Student: The target is a TIGR00299 family protein from Dermabacter, possibly just one domain of it: MRDAHETPTRVIQLEANVDDADPRLWPGIIDSMLEAGALDCWLTPIIMKHGRPAVTVHALAREGEEIRLADLLLDLTGSLGVRYAPLDRRIRTRRFEKVEIEGVEVAVKVSVRSDGSVATVGPEFRDVQTLARQLGVTEREALRRAREAIDS

The starting minibinder is: GIRYVKFEFEGEEFEIEFESDGMHYFYVEFEFKGYEIVVLVTRQFDEEKDMYYFNIMVWVLDEDDNWYLHFTEQQYDN

Modelled complex:
């Protein structure tokens, strides 16, 4: 799931049940949907009628992009239909702060309740991954260092 | 880090290793007793918990060339 500082509170959720896809195709399908502008794309294993195992593929679209993304999903999966519906989401306000760890900048995601109080504080995980690579440490250790820097 | 999924198939227990700080979506494939097996791993975000998890699906190709889901598991990484 990508978070580019703000996400829309109203989205269109697309869904398709797919019972005949080679499971090796799913990483490419998901990547294609995300590259095409889907806000998220994921799978839910399901059991269809007559006990038939399948997958529901889900995607979130910005308003106005649902037809284009639905058509892409149909092409990628070979499905006959994609259903979609608008959703309203309740999302906490976020602000970003930063800390620096050995020359590497790590964004700090601060979520805020409607009354202004801080709900959660944590490092942006993408930046933790970058920190790990640049310092030559595990992601677990980079996360520990990032959290320590945030608390100081 | 290194993570594992364990499952049983055709009387054998399997333990499949995967790395949590690598690709977000990937698969491992192998053959056992003539069955083709695909372990599909997707990393997904749970907005209610504000954390990522892995959705793991073990698919097996049956004798009619249909994939069926043998095993599924979710593992949270935070």
């Amino acid at each position: 799931m990508r978070d580019a500082h703000e996400t829309p509170t109203r989205v269109i959720q697309l869904e398709a049940n797919v019972d005949d896809a080679d499971p090796r195709l799913w990483p490419g399908i998901i990547d294609s949907m995300l590259e095409a502008g889907a806000l998220d794309c994921w799978l839910t294993p399901i059991i269809m009628k007559h006990g038939r195992p399948a997958v529901t593929v889900h995607a979130l679209a910005r308003e106005g992009e649902e037809i284009r993304l639905a058509d892409l999903l149909l092409d990628l999966t070979g499905s006959l239909g994609v259903r979609y519906a608008p959703l309203d989401r309740r999302i906490r306000t976020r602000r970003f702060e930063k800390v620096e760890i050995e020359g590497v900048e790590v964004a700090v995601k601060v979520s805020v309740r409607s009354d202004g109080s801080v709900a959660t504080v944590g490092p942006e995980f993408r930046d933790v991954q970058t920190l790990a690579r640049q310092l030559g440490v595990t992601e677990r250790e980079a996360l520990r260092r990032a959290r320590e820097a945030i608390d100081s | 880090g290194i993570r594992y999924v364990k499952f049983e198939f055709e009387g054998e227990e399997f333990e499949i290793e995967f790395e949590s700080d690598g690709m977000h979506y990937f698969y491992v494939e192998f053959e056992f007793k003539g069955y083709e097996i695909v372990v599909l791993v997707t990393r997904q975000f749970d907005e209610e918990k504000d954390m990522y998890y892995f959705n793991i699906m073990v698919w097996v190709l049956d004798e009619d060339d249909n994939w069926y889901l043998h095993f599924t598991e979710q593992q949270y990484d935070n």

Where does it sit on the target?

Tutor: Its sheet and loops cover the target's helical stretch from Pro23 to Leu34 and the strand from Trp42 to Pro45, a largely nonpolar surface with charged edges. All structures and outcomes here are computed predictions, untested by experiment.

Student: In the first trial, does the binder hold more tightly with lysine in place of His24?

Tutor: Yes, it is predicted to bind far more tightly, and the mutation is carried forward. The loop histidine has no steady partner, whereas lysine lies against target Leu34. The binder shifts, its Tyr25 hydrogen bonding to target Asp31 and its Tyr27 reaching target Pro27. This new seating may matter as much as the lysine's own contact.

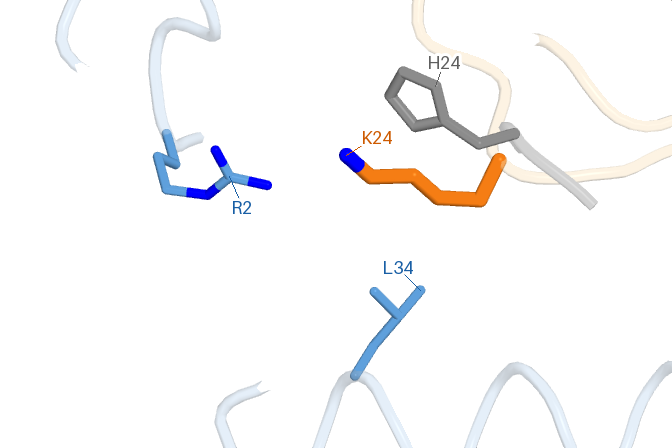
Lysine (orange) in place of binder His24 (gray), with target Arg2 and Leu34 in blue. Only one of the repeated predictions is pictured each time, with dashes for its possible hydrogen bonds; the discussion ignores those that don't recur across predictions.

Student: Is asparagine in place of Gln44 likely to strengthen binding?

Tutor: No, it is predicted to be neutral, so glutamine stays. Both amides reach from the binder's fourth strand to target Trp42. The shorter one loses a hydrogen bond there, which suggests that bond adds little.

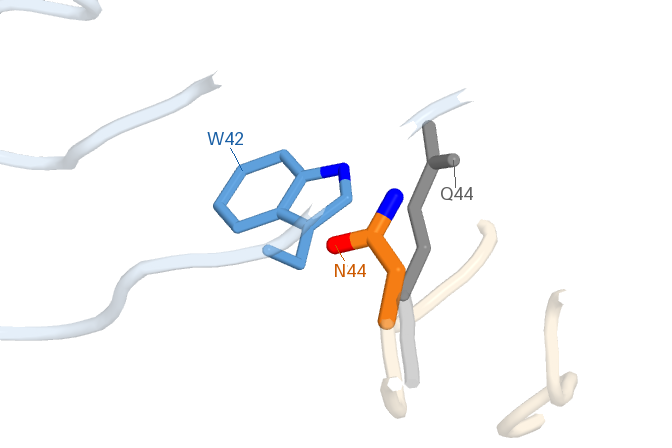
Asparagine in place of binder Gln44, with target Trp42.

Student: Suppose someone puts tyrosine in place of Trp67. Is that an upgrade?

Tutor: No, the prediction is more of a wash, and tryptophan remains. From the sixth strand, it covers target Asp22, Pro23 and Arg24. Tyrosine gives up Arg24 but hydrogen bonds to the target's backbone at Asp20 and Ala21, apparently an even trade.

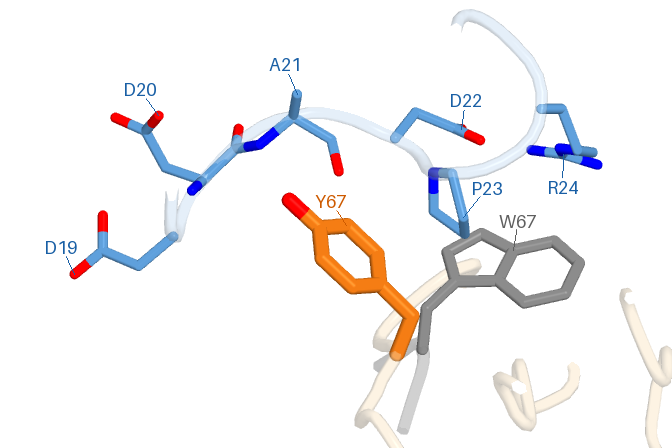
Tyrosine in place of binder Trp67, with target Asp19 through Arg24.

Student: What's the likely effect of phenylalanine in place of Leu40, together with methionine in place of Tyr52?

Tutor: A large loss in predicted binding. On the fourth strand, leucine meets target Trp26, while phenylalanine also reaches Pro27, Ile30 and Leu43. On the fifth, the tyrosine has no steady contact and methionine only grazes target Phe125. The binder moves, losing contacts with target Leu34 and Arg89. The larger ring may wedge it out of place, but neither mutation is tested alone.

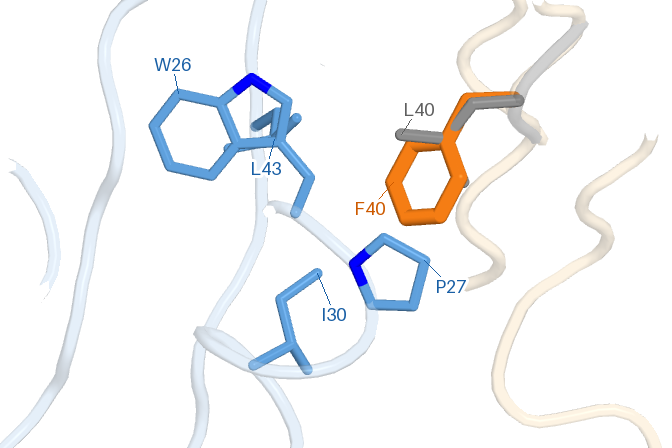
Phenylalanine in place of binder Leu40, with target Trp26, Pro27, Ile30 and Leu43.

Student: Does valine in place of Trp59 do anything to binding at all?

Tutor: Yes, it weakens the modelled binding. This fifth-strand tryptophan spans target Pro23 and Val55, and valine reaches only Pro23. Binder Trp67 also loses touch with target Asp22 and Arg24, so the broad ring probably both covers a nonpolar patch and supports its neighbour.

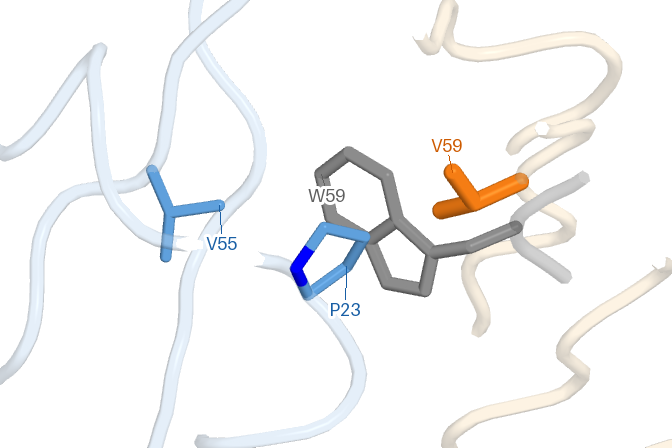
Valine in place of binder Trp59, with target Pro23 and Val55.

Student: With aspartate in place of Tyr27, does the binder hold more tightly than the best design so far?

Tutor: No, predicted binding is far weaker. The third-strand tyrosine rests against target Arg24 and Pro27. Aspartate finds no steady partner, and the binder sits differently. A short, charged side chain seems a poor substitute for the ring, even with an arginine nearby.

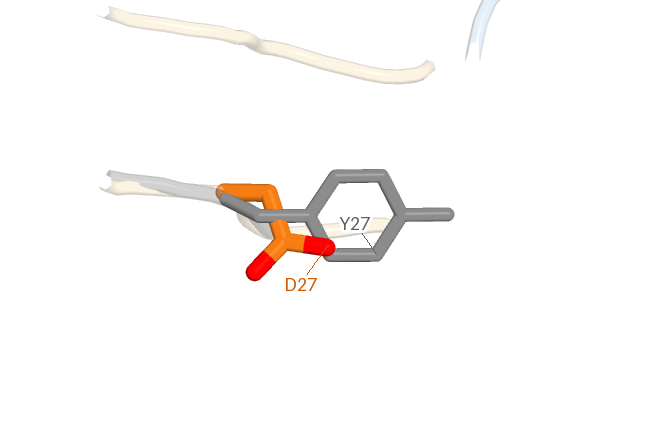
Aspartate in place of binder Tyr27, with no target residue close enough to draw.

Student: Is alanine in place of Gln44 likely to strengthen binding?

Tutor: Yes, stronger binding is expected, and alanine joins Lys24 in the best design so far. It still touches target Trp42, without glutamine's hydrogen bond. Since asparagine makes no difference, the benefit may come from a side chain that is both very small and nonpolar.

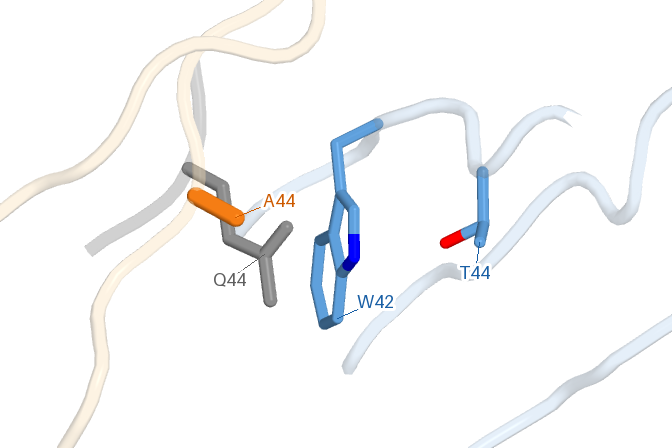
Alanine in place of binder Gln44, with target Trp42 and Thr44.

Student: Suppose aspartate goes in place of Glu47. Is that an upgrade?

Tutor: No, it is computed to be about even, so glutamate stays. This loop glutamate forms a salt bridge with target Arg89, which the shorter aspartate scarcely reaches. That pairing seems to contribute little, as is common when water competes for the charges.

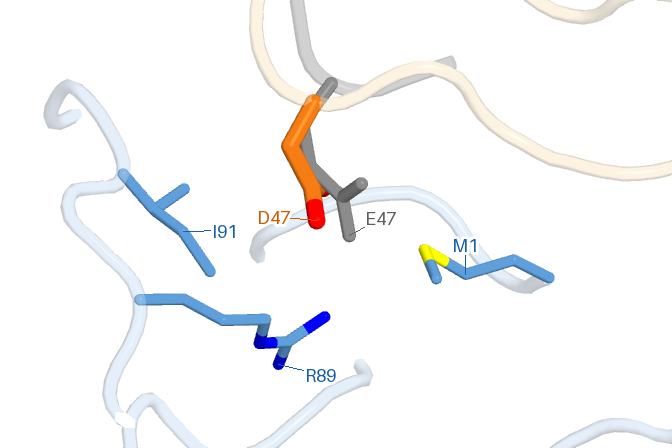
Aspartate in place of binder Glu47, with target Met1, Arg89 and Ile91.

Student: What's the likely effect of leucine in place of Thr42?

Tutor: A large predicted loss. From the fourth strand, threonine nestles against target Trp42 and Leu43 and hydrogen bonds to the latter's backbone. Leucine touches target Pro27 and Leu43 but lacks that bond. The binder shifts, and its Lys24 and Tyr25 lose helix contacts. Both the added bulk and the missing hydroxyl could be responsible.

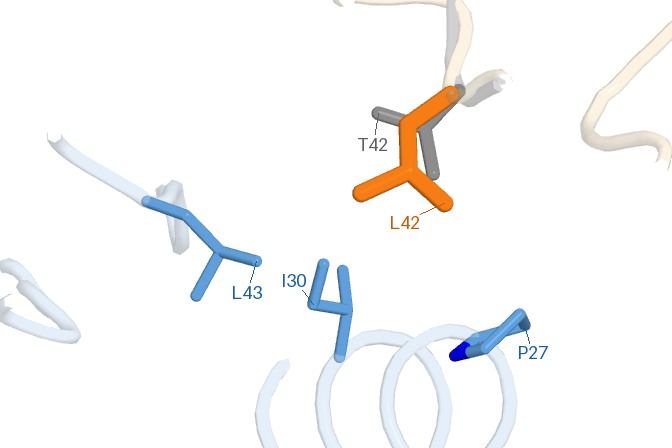
Leucine in place of binder Thr42, with target Pro27, Ile30 and Leu43.

Student: Does tryptophan in place of Thr42, with histidine in place of Trp67, do anything to binding?

Tutor: Yes, it is predicted to weaken binding greatly. The original residues engage the target's strand and the region around its Pro23, respectively. This variant cannot be placed reliably, so there are no new contacts to interpret. Crowding at binder position 42 would fit the leucine result, but histidine may contribute too.

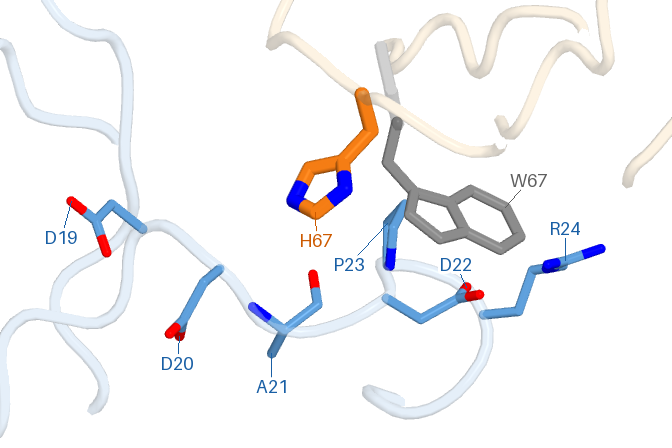
Histidine in place of binder Trp67, with target Asp19 through Arg24.

Student: Does a variant with methionine in place of Glu36 and phenylalanine in place of Met57 bind more tightly than the best design so far?

Tutor: Yes, modelled binding is tighter, and both mutations are kept. On the fifth strand, Met57 touches target Leu43 and Pro45, and phenylalanine extends that to Thr44 and Val55. On the fourth, Glu36 pairs with target Arg24, while its replacement has no steady contact. Fuller nonpolar coverage is a plausible reason, though this trial cannot apportion the credit.

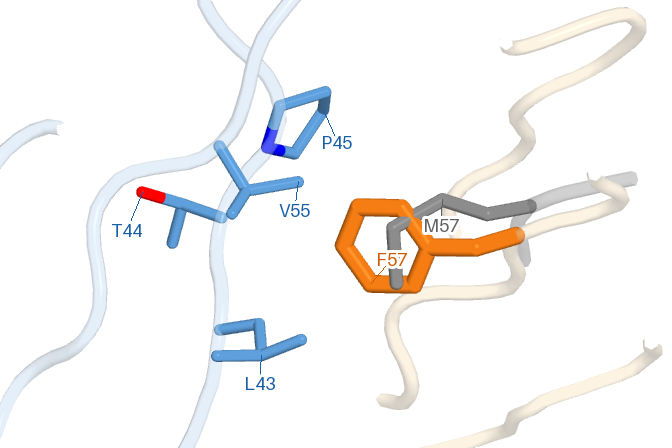
Phenylalanine in place of binder Met57, with target Leu43, Thr44, Pro45 and Val55.

Student: Is methionine in place of Ala44 likely to strengthen binding?

Tutor: No, it is expected to weaken it sharply. Like alanine, methionine touches target Trp42, but the binder shifts and its Thr42 loses hold of the target strand, hydrogen bond included. Glutamine is about as long and leaves that hold intact, so length alone seems insufficient to explain the loss.

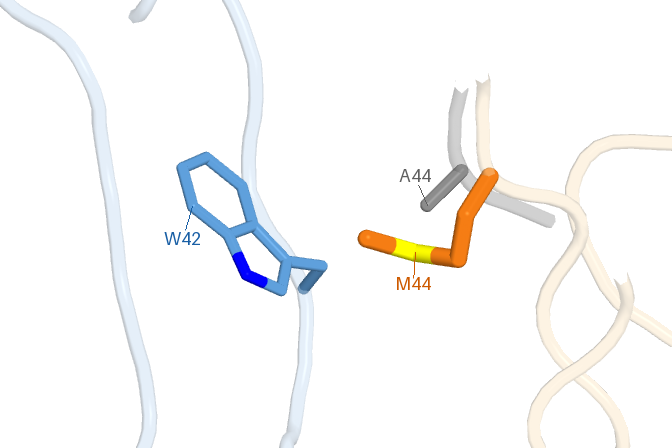
Methionine in place of binder Ala44, with target Trp42.

Student: Suppose someone puts methionine in place of Tyr27. Is that an upgrade?

Tutor: No, it is a large predicted downgrade. Methionine keeps tyrosine's contact with target Arg24 but misses Pro27. The binder shifts, losing contacts with target Ile30, Leu34 and Trp42. Alongside the aspartate result, this suggests that the flat ring helps set the binder's position.

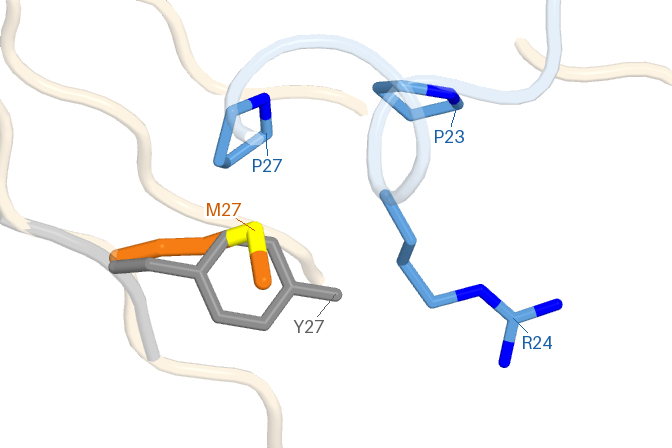
Methionine in place of binder Tyr27, with target Pro23, Arg24 and Pro27.

Student: What's the likely effect of glutamate in place of Asp21?

Tutor: No real change is predicted, and aspartate stays. This loop residue forms a salt bridge with target Arg126, whereas glutamate has no lasting partner. That bridge, too, appears dispensable.

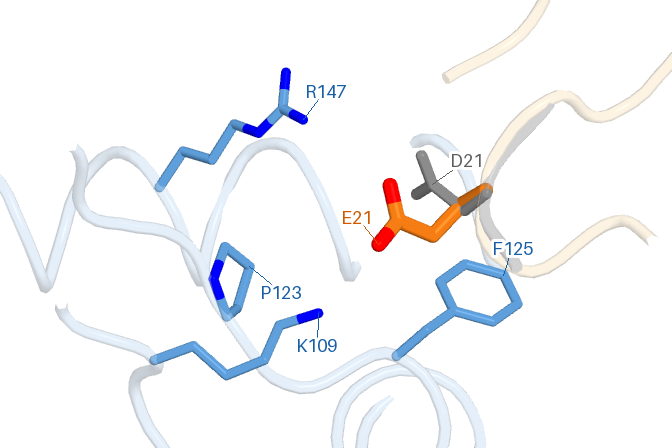
Glutamate in place of binder Asp21, with target Lys109, Pro123, Phe125 and Arg147.

Student: Do lysine in place of Val28 and lysine in place of Arg43 together do anything to binding?

Tutor: Not really, the computed effect is neutral, and neither is kept. Position 28, on the binder's third strand, has no steady target contact either way. On the fourth, arginine only brushes target Arg2, Asp40 and Trp42, and lysine skims the latter two. Binder Lys24 also loses a salt bridge with target Asp31, at no evident cost.

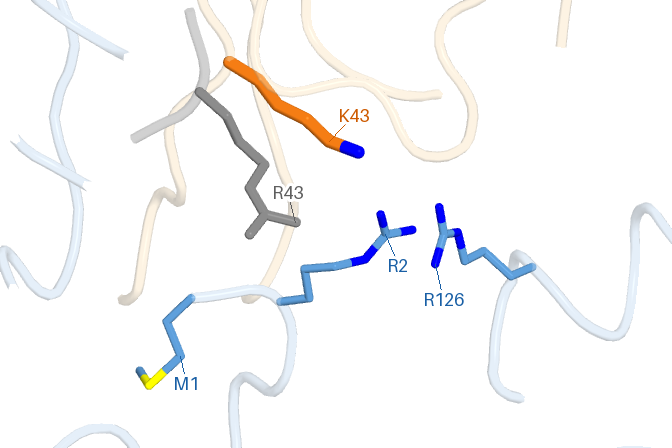
Lysine in place of binder Arg43, with target Met1, Arg2 and Arg126.

Student: With isoleucine in place of Tyr25 and tyrosine in place of Glu29, does the binder hold more tightly?

Tutor: No, predicted binding is far weaker. In the loop, isoleucine keeps Tyr25's contacts with target Pro27 and Ile30 but loses the contact and hydrogen bond with Asp31. On the third strand, Glu29 hardly reaches target Arg24, and its replacement has no steady partner. Binder Thr42 also loses its bond to the target backbone. Removing Tyr25 looks the likelier cause, but the mutations are not separated.

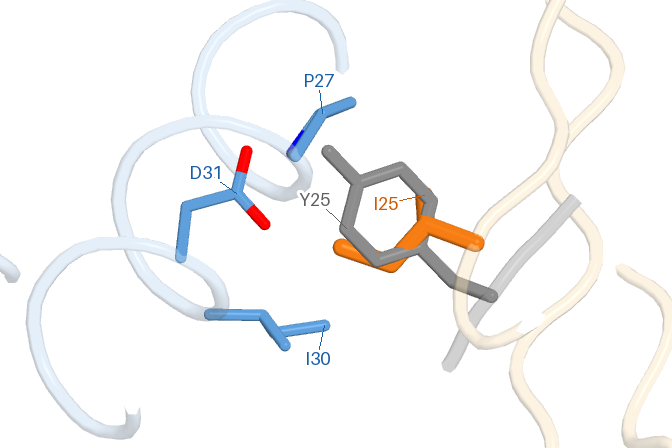
Isoleucine in place of binder Tyr25, with target Pro27, Ile30 and Asp31.

Student: Which design comes out best overall?

Tutor: The one carrying Lys24, Met36, Ala44 and Phe57, which has a confidently modelled interface and is predicted to bind far better than the start. Its sequence is: GIRYVKFEFEGEEFEIEFESDGMKYFYVEFEFKGYMIVVLVTRAFDEEKDMYYFNIFVWVLDEDDNWYLHFTEQQYDN

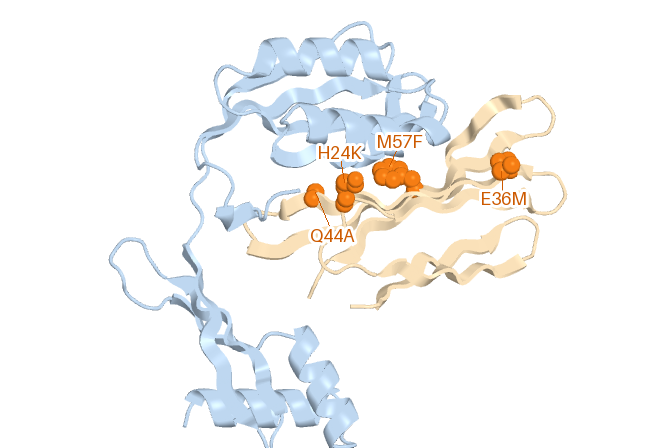
The final complex, with the target pale blue, the binder pale orange and side chains that differ from the start as orange spheres.

Student: So what does this target want from a binder?

Tutor: Along the target's helix, the predictions favor binder Lys24 beside target Leu34, and tyrosines at binder positions 25 and 27 around target Pro27. They favor broad rings over the nonpolar patch formed by target Pro23, Leu43, Pro45 and Val55: binder Trp59, and Phe57, which is tested only together with Met36. Binder position 67 accepts tryptophan or tyrosine. Against the target's strand, they favor a compact hydrogen-bonding threonine at binder position 42 and a small alanine at 44.

The predictions count against bulky residues at binder position 42, methionine at 44, and removing the ring at 27 or 59. Enlarging binder Leu40 and replacing Tyr25 are also suspect, on evidence from paired mutations. Salt bridges around the rim seem to matter much less than side chains that let the binder rest on the target's helix and strand at once.